An isoleucine set among glutamates and aspartates marks the site studied here on ribonuclease Z from Flavobacteriaceae. It lies on an acidic helix near the end of the target chain, facing an arginine-rich minibinder of 74 residues.

Target sequence: MEIIKEESYYHLIPEVNNKMSPDESLANFMDSFKKNYANFKKINLILDFSNIINIDLNKILLFSPISEAHKSNNKSFVIVCSGIEFDQVPDEIVVVPTLKEAEDIIEIEDIERDLGI

Starting binder sequence: VRRRLRRRLIRRFRRRDRRVSSRIVVLIFRRIVKRLREKRKGGGEEEIEKVVEMFFEKFLRRRRRRRRRRRRRR

A model of the two together, with the target as the first chain:
């Protein structure tokens, strides 16, 4: 798992290679993410799955419990993924097609938090 | 809420920054409308418009600052 620390969020990227399936790459990411979660509790997160080909919605939904926990801690949790039907994504998990949109979500939510709305 | 107000605001905001997707503008509008209704505010379309305008201006300002910081990075 690669960690890129930005001013307002951490950008988390799965490690992928020729020897791992998409499912293996995501499983390894989830294991690494859970082991490091203590470091992520107080920062907005973007989980960027753009480098995983053919990721399905079932695998994304495995993050729903930790997404809920992170949001209850008053921080943003955003997944970047392309190639899924976004209208099938339940409302409790934020999934967007690009990093630019994920950054916009964080700005929106930071403003909401600042204004108390 | 009024579909005309939403369309007008989307057009206005995208003219200010064309890189903002219409999905993001719609999200801002919907979240603000939801919040105002939950608080049982009696404000009409004018209050909704004022709050949306203020929110979007803050959003655009933050976006511009992020883009400027990235132009300085290698």
């Amino acid at each position: 798992m690669e960690i890129i620390k930005e001013e307002s969020y951490y950008h988390l990227i799965p490690e992928v290679n020729n020897k791992m399936s998409p499912d293996e790459s995501l499983a390894n990411f989830m294991d690494s993410f859970k082991k490091n979660y203590a470091n992520f509790k107080k920062i907005n997160l973007i989980l960027d799955f753009s480098n995983i080909i053919n990721i399905d919605l079932n695998k994304i939904l495995l993050f729903s419990p930790i997404s809920e926990a992170h949001k209850s801690n008053n921080k943003s949790f955003v997944i970047v993924c392309s190639g899924i039907e976004f209208d099938q994504v339940p409302d409790e998990i934020v999934v967007v097609p690009t990093l630019k949109e994920a950054e916009d979500i964080i700005e929106i939510e930071d403003i909401e938090r600042d204004l108390g709305i | 809420v009024r579909r005309r107000l939403r369309r007008r605001l989307i057009r206005r905001f995208r003219r200010r920054d064309r890189r903002v997707s219409s999905r993001i503008v719609v999200l801002i509008f919907r979240r603000i409308v939801k919040r105002l209704r939950e608080k049982r505010k009696g404000g009409g379309e004018e209050e909704i418009e004022k709050v949306v305008e203020m929110f979007f201006e803050k959003f655009l300002r933050r976006r511009r600052r992020r883009r400027r910081r990235r132009r300085r990075r290698r």

That isoleucine is the target's Ile108, and the binder approaches it with its second and third helices. All structures and binding outcomes here are computational predictions, and none has been measured. Each mutant makes a substitution in the binder and is compared with the reference, the best design up to that point. The starting design is the first reference.

## Mutant 1

How does R63Y, in the binder's third helix, affect the prediction?

Result: Predicted binding is reduced. Arg63 rests against the target's Asp104 and forms a salt bridge with it, whereas tyrosine only grazes target Asp104 and Lys100. Binder Ile24 and Met54 also lose contact with target Ile105 and Leu115, respectively. A neutral ring probably cannot replace a positive charge beside this aspartate.

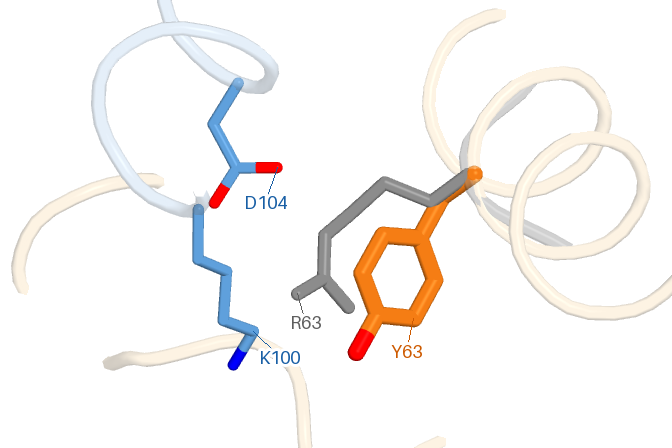
R63Y near target Lys100 and Asp104, with the old side chain in gray, the new one in orange and target residues in blue. In every panel, a dashed line is a polar contact in that particular model; the text follows the consensus of the predictions, so the two can differ.

## Mutant 2

What happens when F59Y adds a hydroxyl to a ring in the third helix?

Result: Predicted affinity decreases sharply. Phe59 lies against target Asp104, Glu107 and Ile108. Tyrosine gains a hydrogen bond to Asp104 but loses Glu107, while binder Arg63 loses its Asp104 salt bridge and binder Ile24 leaves target Ile105. Accommodating the hydroxyl may disturb the neighbors more than the new bond can repay.

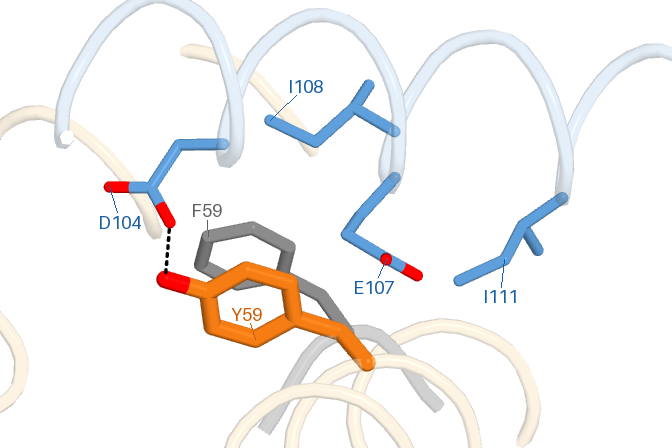
F59Y with target Asp104, Glu107, Ile108 and Ile111.

## Mutant 3

What does R73A do at the far end of the third helix?

Result: Predicted binding is essentially unchanged. Arg73 forms a salt bridge with Glu6 in a target loop, and alanine makes no lasting contact. Elsewhere, binder Lys39 gains a hydrogen bond to the backbone of target Gly116. The peripheral salt bridge may be worth little, and the reference keeps Arg73.

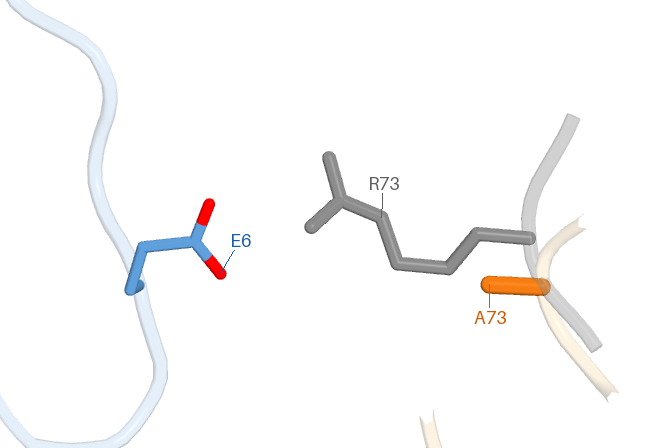
R73A beside target Glu6.

## Mutant 4

How does the third helix respond to F59R, which trades a ring for a charge?

Result: The modelled interface deteriorates. Arginine forms a salt bridge with target Glu107 and touches Ile111, but gives up the phenylalanine's contacts with Asp104 and Ile108. New salt bridges appear elsewhere, while binder Ile24 and Phe55 lose target Ile105 and Ile117, respectively. Even on this acidic surface, extra charge pairs do not seem to replace a well-fitted ring.

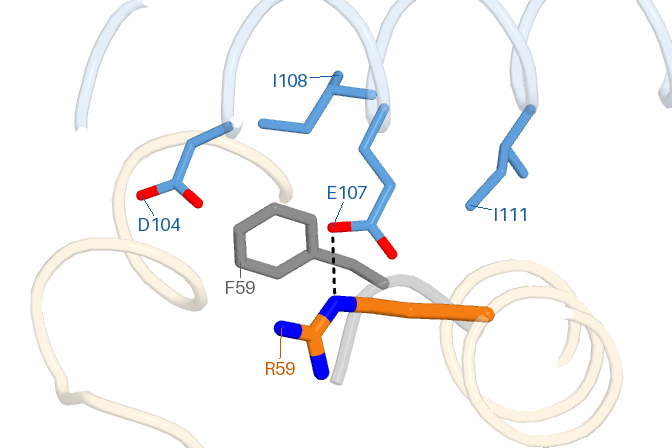
F59R among target Asp104, Glu107, Ile108 and Ile111.

## Mutant 5

What follows from R35Y, in the binder's second helix?

Result: Predicted binding is improved. Both arginine and tyrosine lie against Ile117, the target's last residue, so the partner stays the same. A plausible explanation is that an aromatic face covers this nonpolar side chain better than a flexible, charged one does. R35Y is carried forward in the new reference.

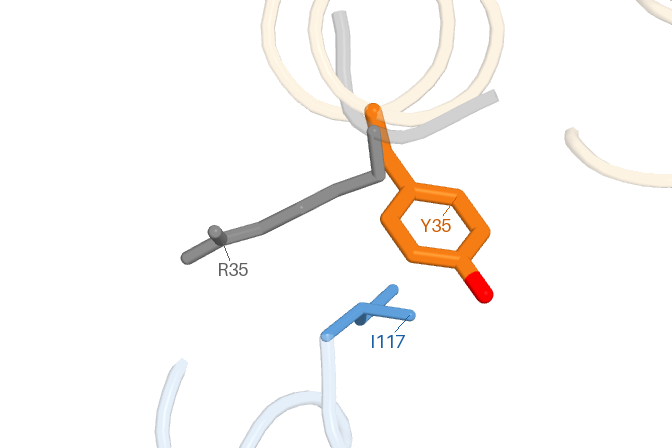
R35Y next to target Ile117.

## Mutant 6

How does R23K, early in the second helix, compare with the reference?

Result: Predicted binding is weaker. Arg23 leans on target Pro97 and pairs with Glu101. Lysine keeps the positive charge but makes only glancing contact with target Phe86 and Glu101. Arginine's longer reach and flat guanidinium group probably let it engage the proline and the carboxylate together.

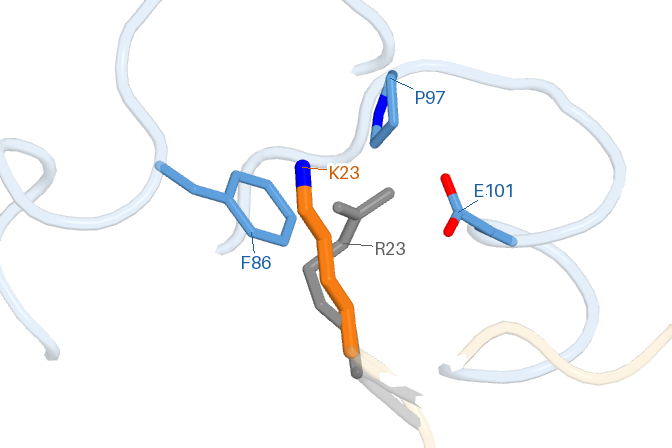
R23K with target Phe86, Pro97 and Glu101.

## Mutant 7

What is the effect of reversing a charge near the binder's end with R73E?

Result: Predicted affinity stays about the same. The salt bridge to target Glu6 disappears, and glutamate finds no stable partner. Binder Arg66 also loses its hydrogen bond to the backbone of target Glu103. Tolerance of the opposite charge suggests that position 73 contributes little, and the reference stands.

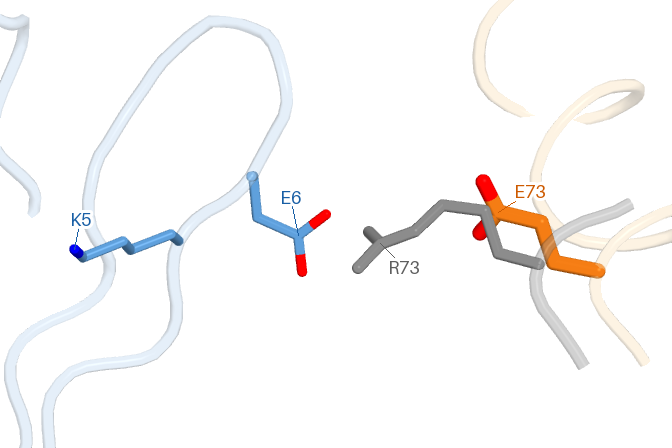
R73E near target Lys5 and Glu6.

## Mutant 8

How does F55L, a swap of nonpolar residues in the third helix, fare?

Result: The mutant is less likely to bind, by the model. Phe55 spreads across target Ile108, Ile111, Glu112, Leu115 and Ile117, whereas leucine only brushes this patch. Binder Ile32 gains contact with target Ile117, but binder Arg62 loses its salt bridge to target Glu107. Leucine is probably too small to cover the same surface.

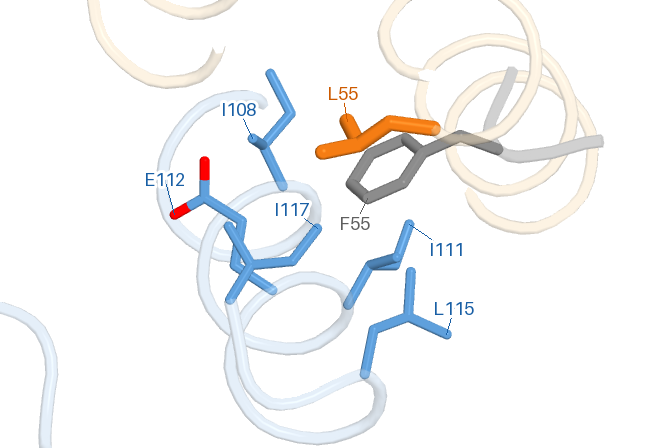
F55L facing target Ile108, Ile111, Glu112, Leu115 and Ile117.

## Mutant 9

What does the model make of R62K, midway along the third helix?

Result: Predicted affinity decreases. Arg62 lies on target Glu107 and Ile111 and forms salt bridges with Glu107 and Asp114. Lysine retains Ile111 and Asp114 but loses Glu107, although binder Arg63 and Arg66 make new contacts with that glutamate. Arginine's broad charged tip appears better able to span the acidic residues.

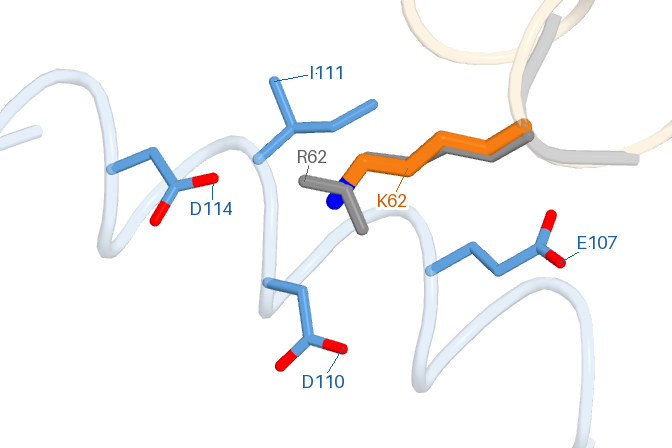
R62K with target Glu107, Asp110, Ile111 and Asp114.

## Mutant 10

What happens when F59I puts a branched side chain in the third helix?

Result: Predicted binding is much weaker. Isoleucine touches target Glu107 and Ile111, abandoning the ring's contacts with Asp104 and Ile108. Binder Leu27 and Arg31 pick up target Ile108, but binder Ile24 loses target Ile105. Since tyrosine and arginine also fall short, position 59 seems to depend on the particular shape of phenylalanine.

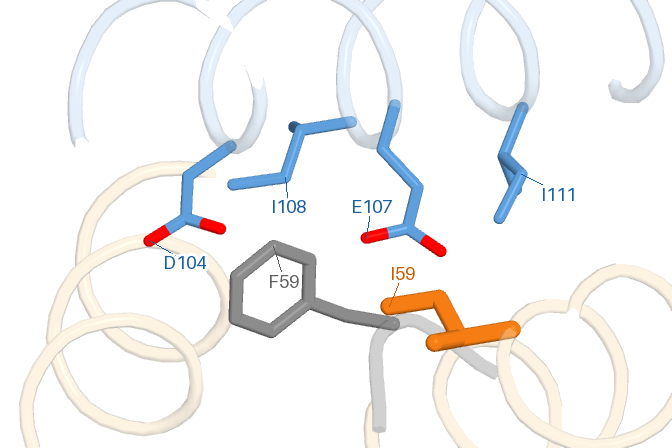
F59I among target Asp104, Glu107, Ile108 and Ile111.

## Mutant 11

What comes of R73S, which places a small polar residue near the binder's end?

Result: The modelled interface is about as good as before. Serine gives up the salt bridge to target Glu6 and forms nothing lasting in its place. Alanine, glutamate and serine all behave alike here, probably because an exposed charge pair at the edge gains little over contact with water. The substitution is not kept.

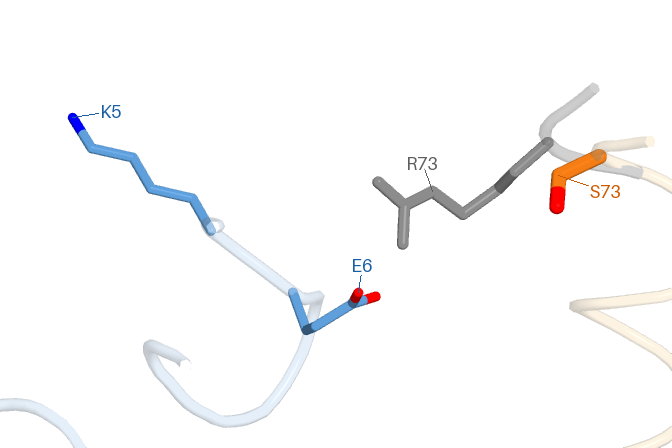
R73S near target Lys5 and Glu6.

## Mutant 12

How does R66K, further along the third helix, affect the prediction?

Result: Predicted binding is greatly reduced. In the reference, Arg66 forms salt bridges with target Glu103, Asp104 and Glu107, while also resting on Glu103 and hydrogen bonding to its backbone. Lysine holds none of these steadily, and binder Phe55 loses target Leu115. This network likely needs the guanidinium group, which donates hydrogen bonds over a wider span than lysine's amine.

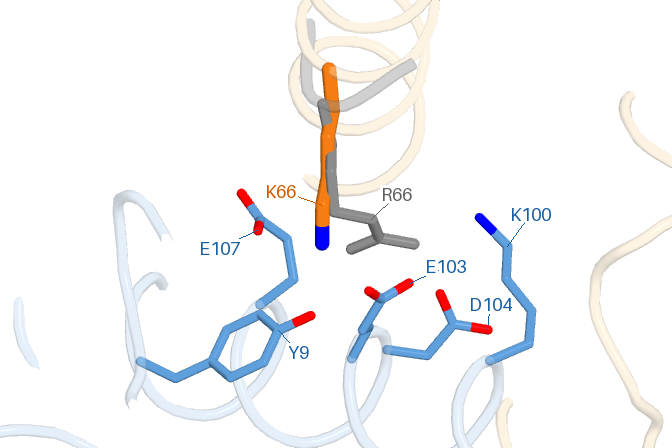
R66K with target Tyr9, Lys100, Glu103, Asp104 and Glu107.

## Mutant 13

What is the outcome of F55I, in the third helix?

Result: The modelled interface deteriorates. Isoleucine merely skims the target patch that Phe55 covers, from Ile108 to Ile117. Binder Arg62 and Arg66 also lose salt bridges to target Glu107 and Glu103, respectively. Together with leucine, this suggests that nonpolar character is insufficient without the breadth of a ring.

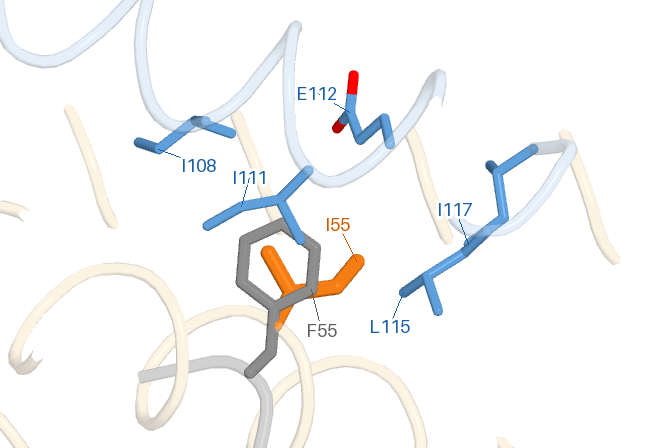
F55I facing target Ile108, Ile111, Glu112, Leu115 and Ile117.

## Mutant 14

How does the second helix take I24N, a change from nonpolar to polar?

Result: Predicted affinity decreases steeply. Ile24 nestles against target Asp104, Ile105 and Ile108, while asparagine keeps only Ile108. Binder Arg66 also loses its hydrogen bond to the target's Glu103 backbone. An amide beside these isoleucines probably sheds water without finding hydrogen-bonding partners to compensate.

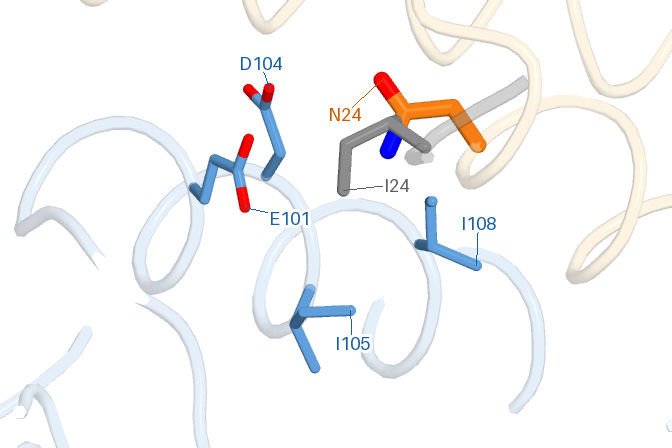
I24N with target Glu101, Asp104, Ile105 and Ile108.

## Mutant 15

What happens when E57A removes a negative charge from the third helix?

Result: Predicted binding is much the same. Neither glutamate nor alanine has a persistent contact with the target, which likely explains the tolerance. Binder Arg66 loses its hydrogen bond to the target's Glu103 backbone, apparently at little cost. The reference retains Glu57.

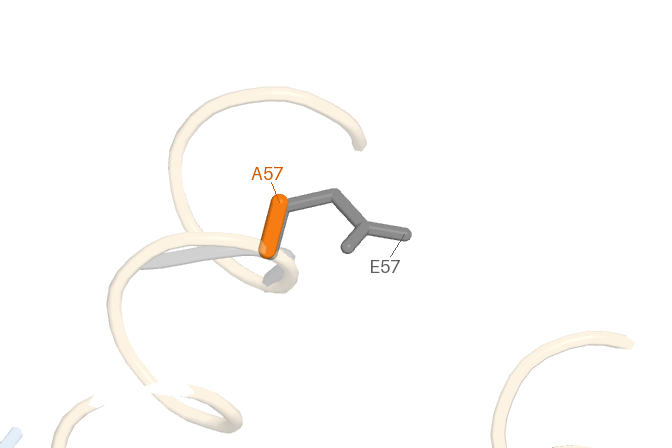
E57A, with no target residue close enough to be drawn.

## Mutant 16

How does R62M, a long but uncharged replacement in the third helix, perform?

Result: Predicted binding is reduced. Methionine still touches target Glu107, but loses the arginine's contact with Ile111 and its salt bridges to Glu107 and Asp114. Taken with the lysine mutant, this suggests that neither length nor charge alone suffices at position 62.

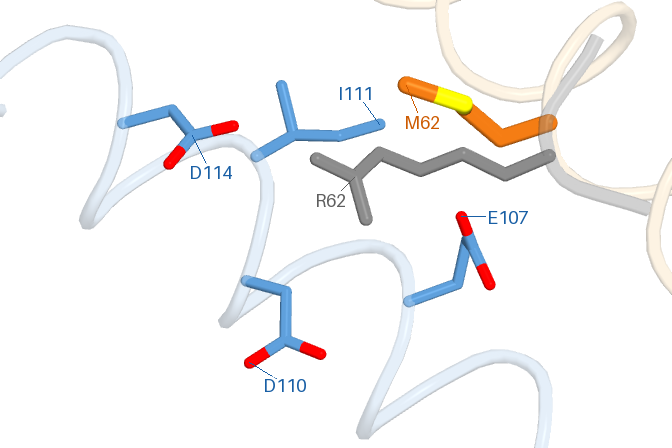
R62M with target Glu107, Asp110, Ile111 and Asp114.

## Mutant 17

What does L27T do in the second helix?

Result: Predicted affinity increases. Leucine and threonine both only graze target Ile105 and Ile108, so their own contacts do not explain the gain. Binder Arg31 now rests against target Glu109, perhaps because a smaller neighbor gives it room, though that contact also appears in mutants with weaker predicted binding. L27T joins R35Y in the new reference.

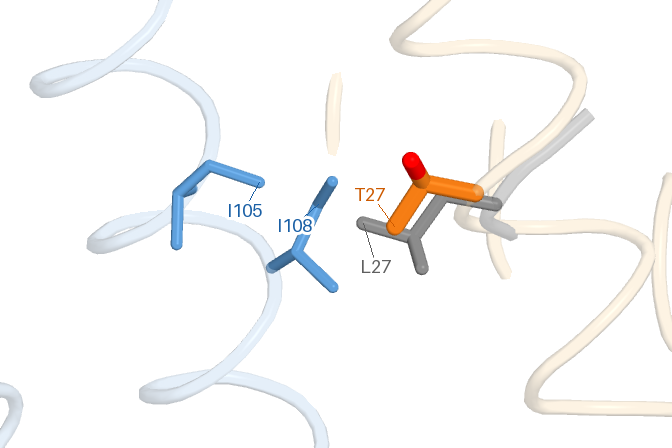
L27T beside target Ile105 and Ile108.

## Mutant 18

What is the effect of R70Q, late in the third helix?

Result: Predicted binding is effectively unchanged. Glutamine replaces the arginine's salt bridge to target Glu103 with a hydrogen bond to the same residue, and binder Ser21 settles against target Glu101. A neutral polar partner seems adequate here, but the substitution is not carried forward.

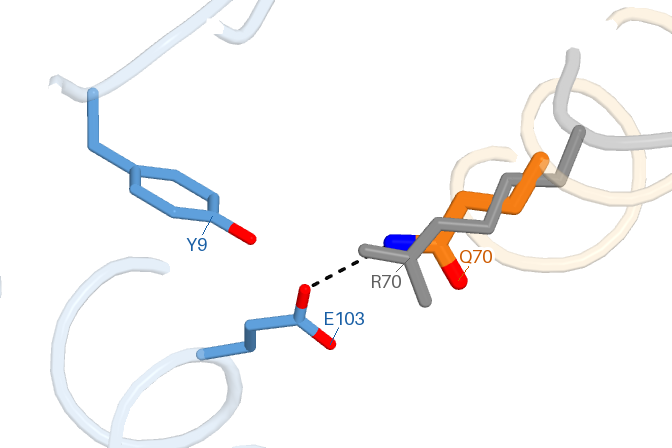
R70Q near target Tyr9 and Glu103.

## Mutant 19

How does K58R, in the third helix, compare with the reference?

Result: Predicted affinity holds about level. Lysine and arginine both lie against target Ile111 and Leu115. The contact probably comes from the hydrocarbon stem they share, making the charged tip less important. Lys58 stays in the reference.

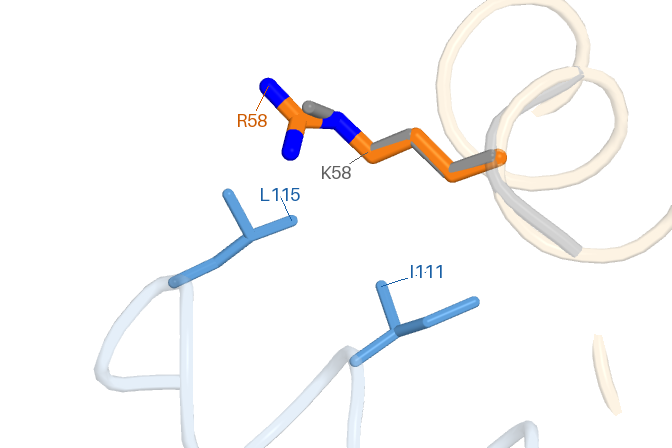
K58R with target Ile111 and Leu115.

## The final design

The best design overall is mutant 17, which carries L27T+R35Y. Its predicted binding is far stronger than that of the starting design, and its interface is modelled with confidence.

Final binder sequence: VRRRLRRRLIRRFRRRDRRVSSRIVVTIFRRIVKYLREKRKGGGEEEIEKVVEMFFEKFLRRRRRRRRRRRRRR

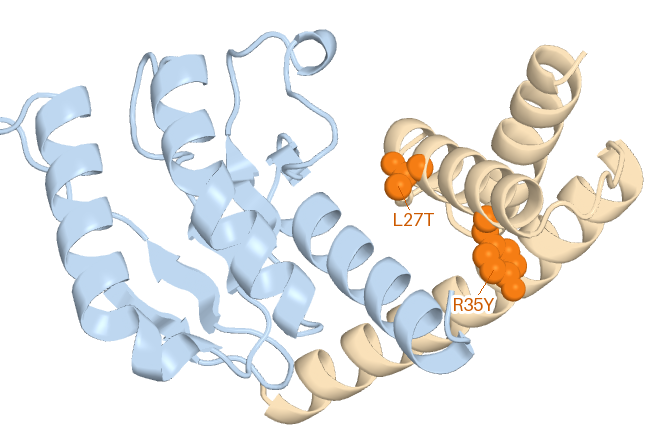
The whole final complex, with the target in pale blue, the binder in pale orange and the L27T+R35Y side chains as orange spheres.

## What this target wants from a binder

The predictions favor close nonpolar packing along the target's stripe of Ile105, Ile108, Ile111, Leu115 and Ile117. Binder Ile24, Phe55 and Phe59 carry this part of the interface. Avoid a polar amide at 24, smaller aliphatic residues at 55, and tyrosine, arginine or isoleucine at 59. Nearby, the model prefers tyrosine to arginine at 35, against target Ile117, and threonine to leucine at 27, for less clear reasons.

Along the acidic border, the predictions favor binder arginines: Arg23 at target Glu101, Arg62 between Glu107 and Asp114, Arg63 at Asp104, and especially Arg66 among Glu103, Asp104 and Glu107. Lysine is a poorer substitute at 23, 62 and 66, as are methionine at 62 and tyrosine at 63.

Binder positions 57, 58, 70 and 73 tolerate the substitutions tried. Overall, the model favors side chains whose shape fits the nonpolar stripe and its acidic border, and a new hydrogen bond or salt bridge is not worth disturbing that fit.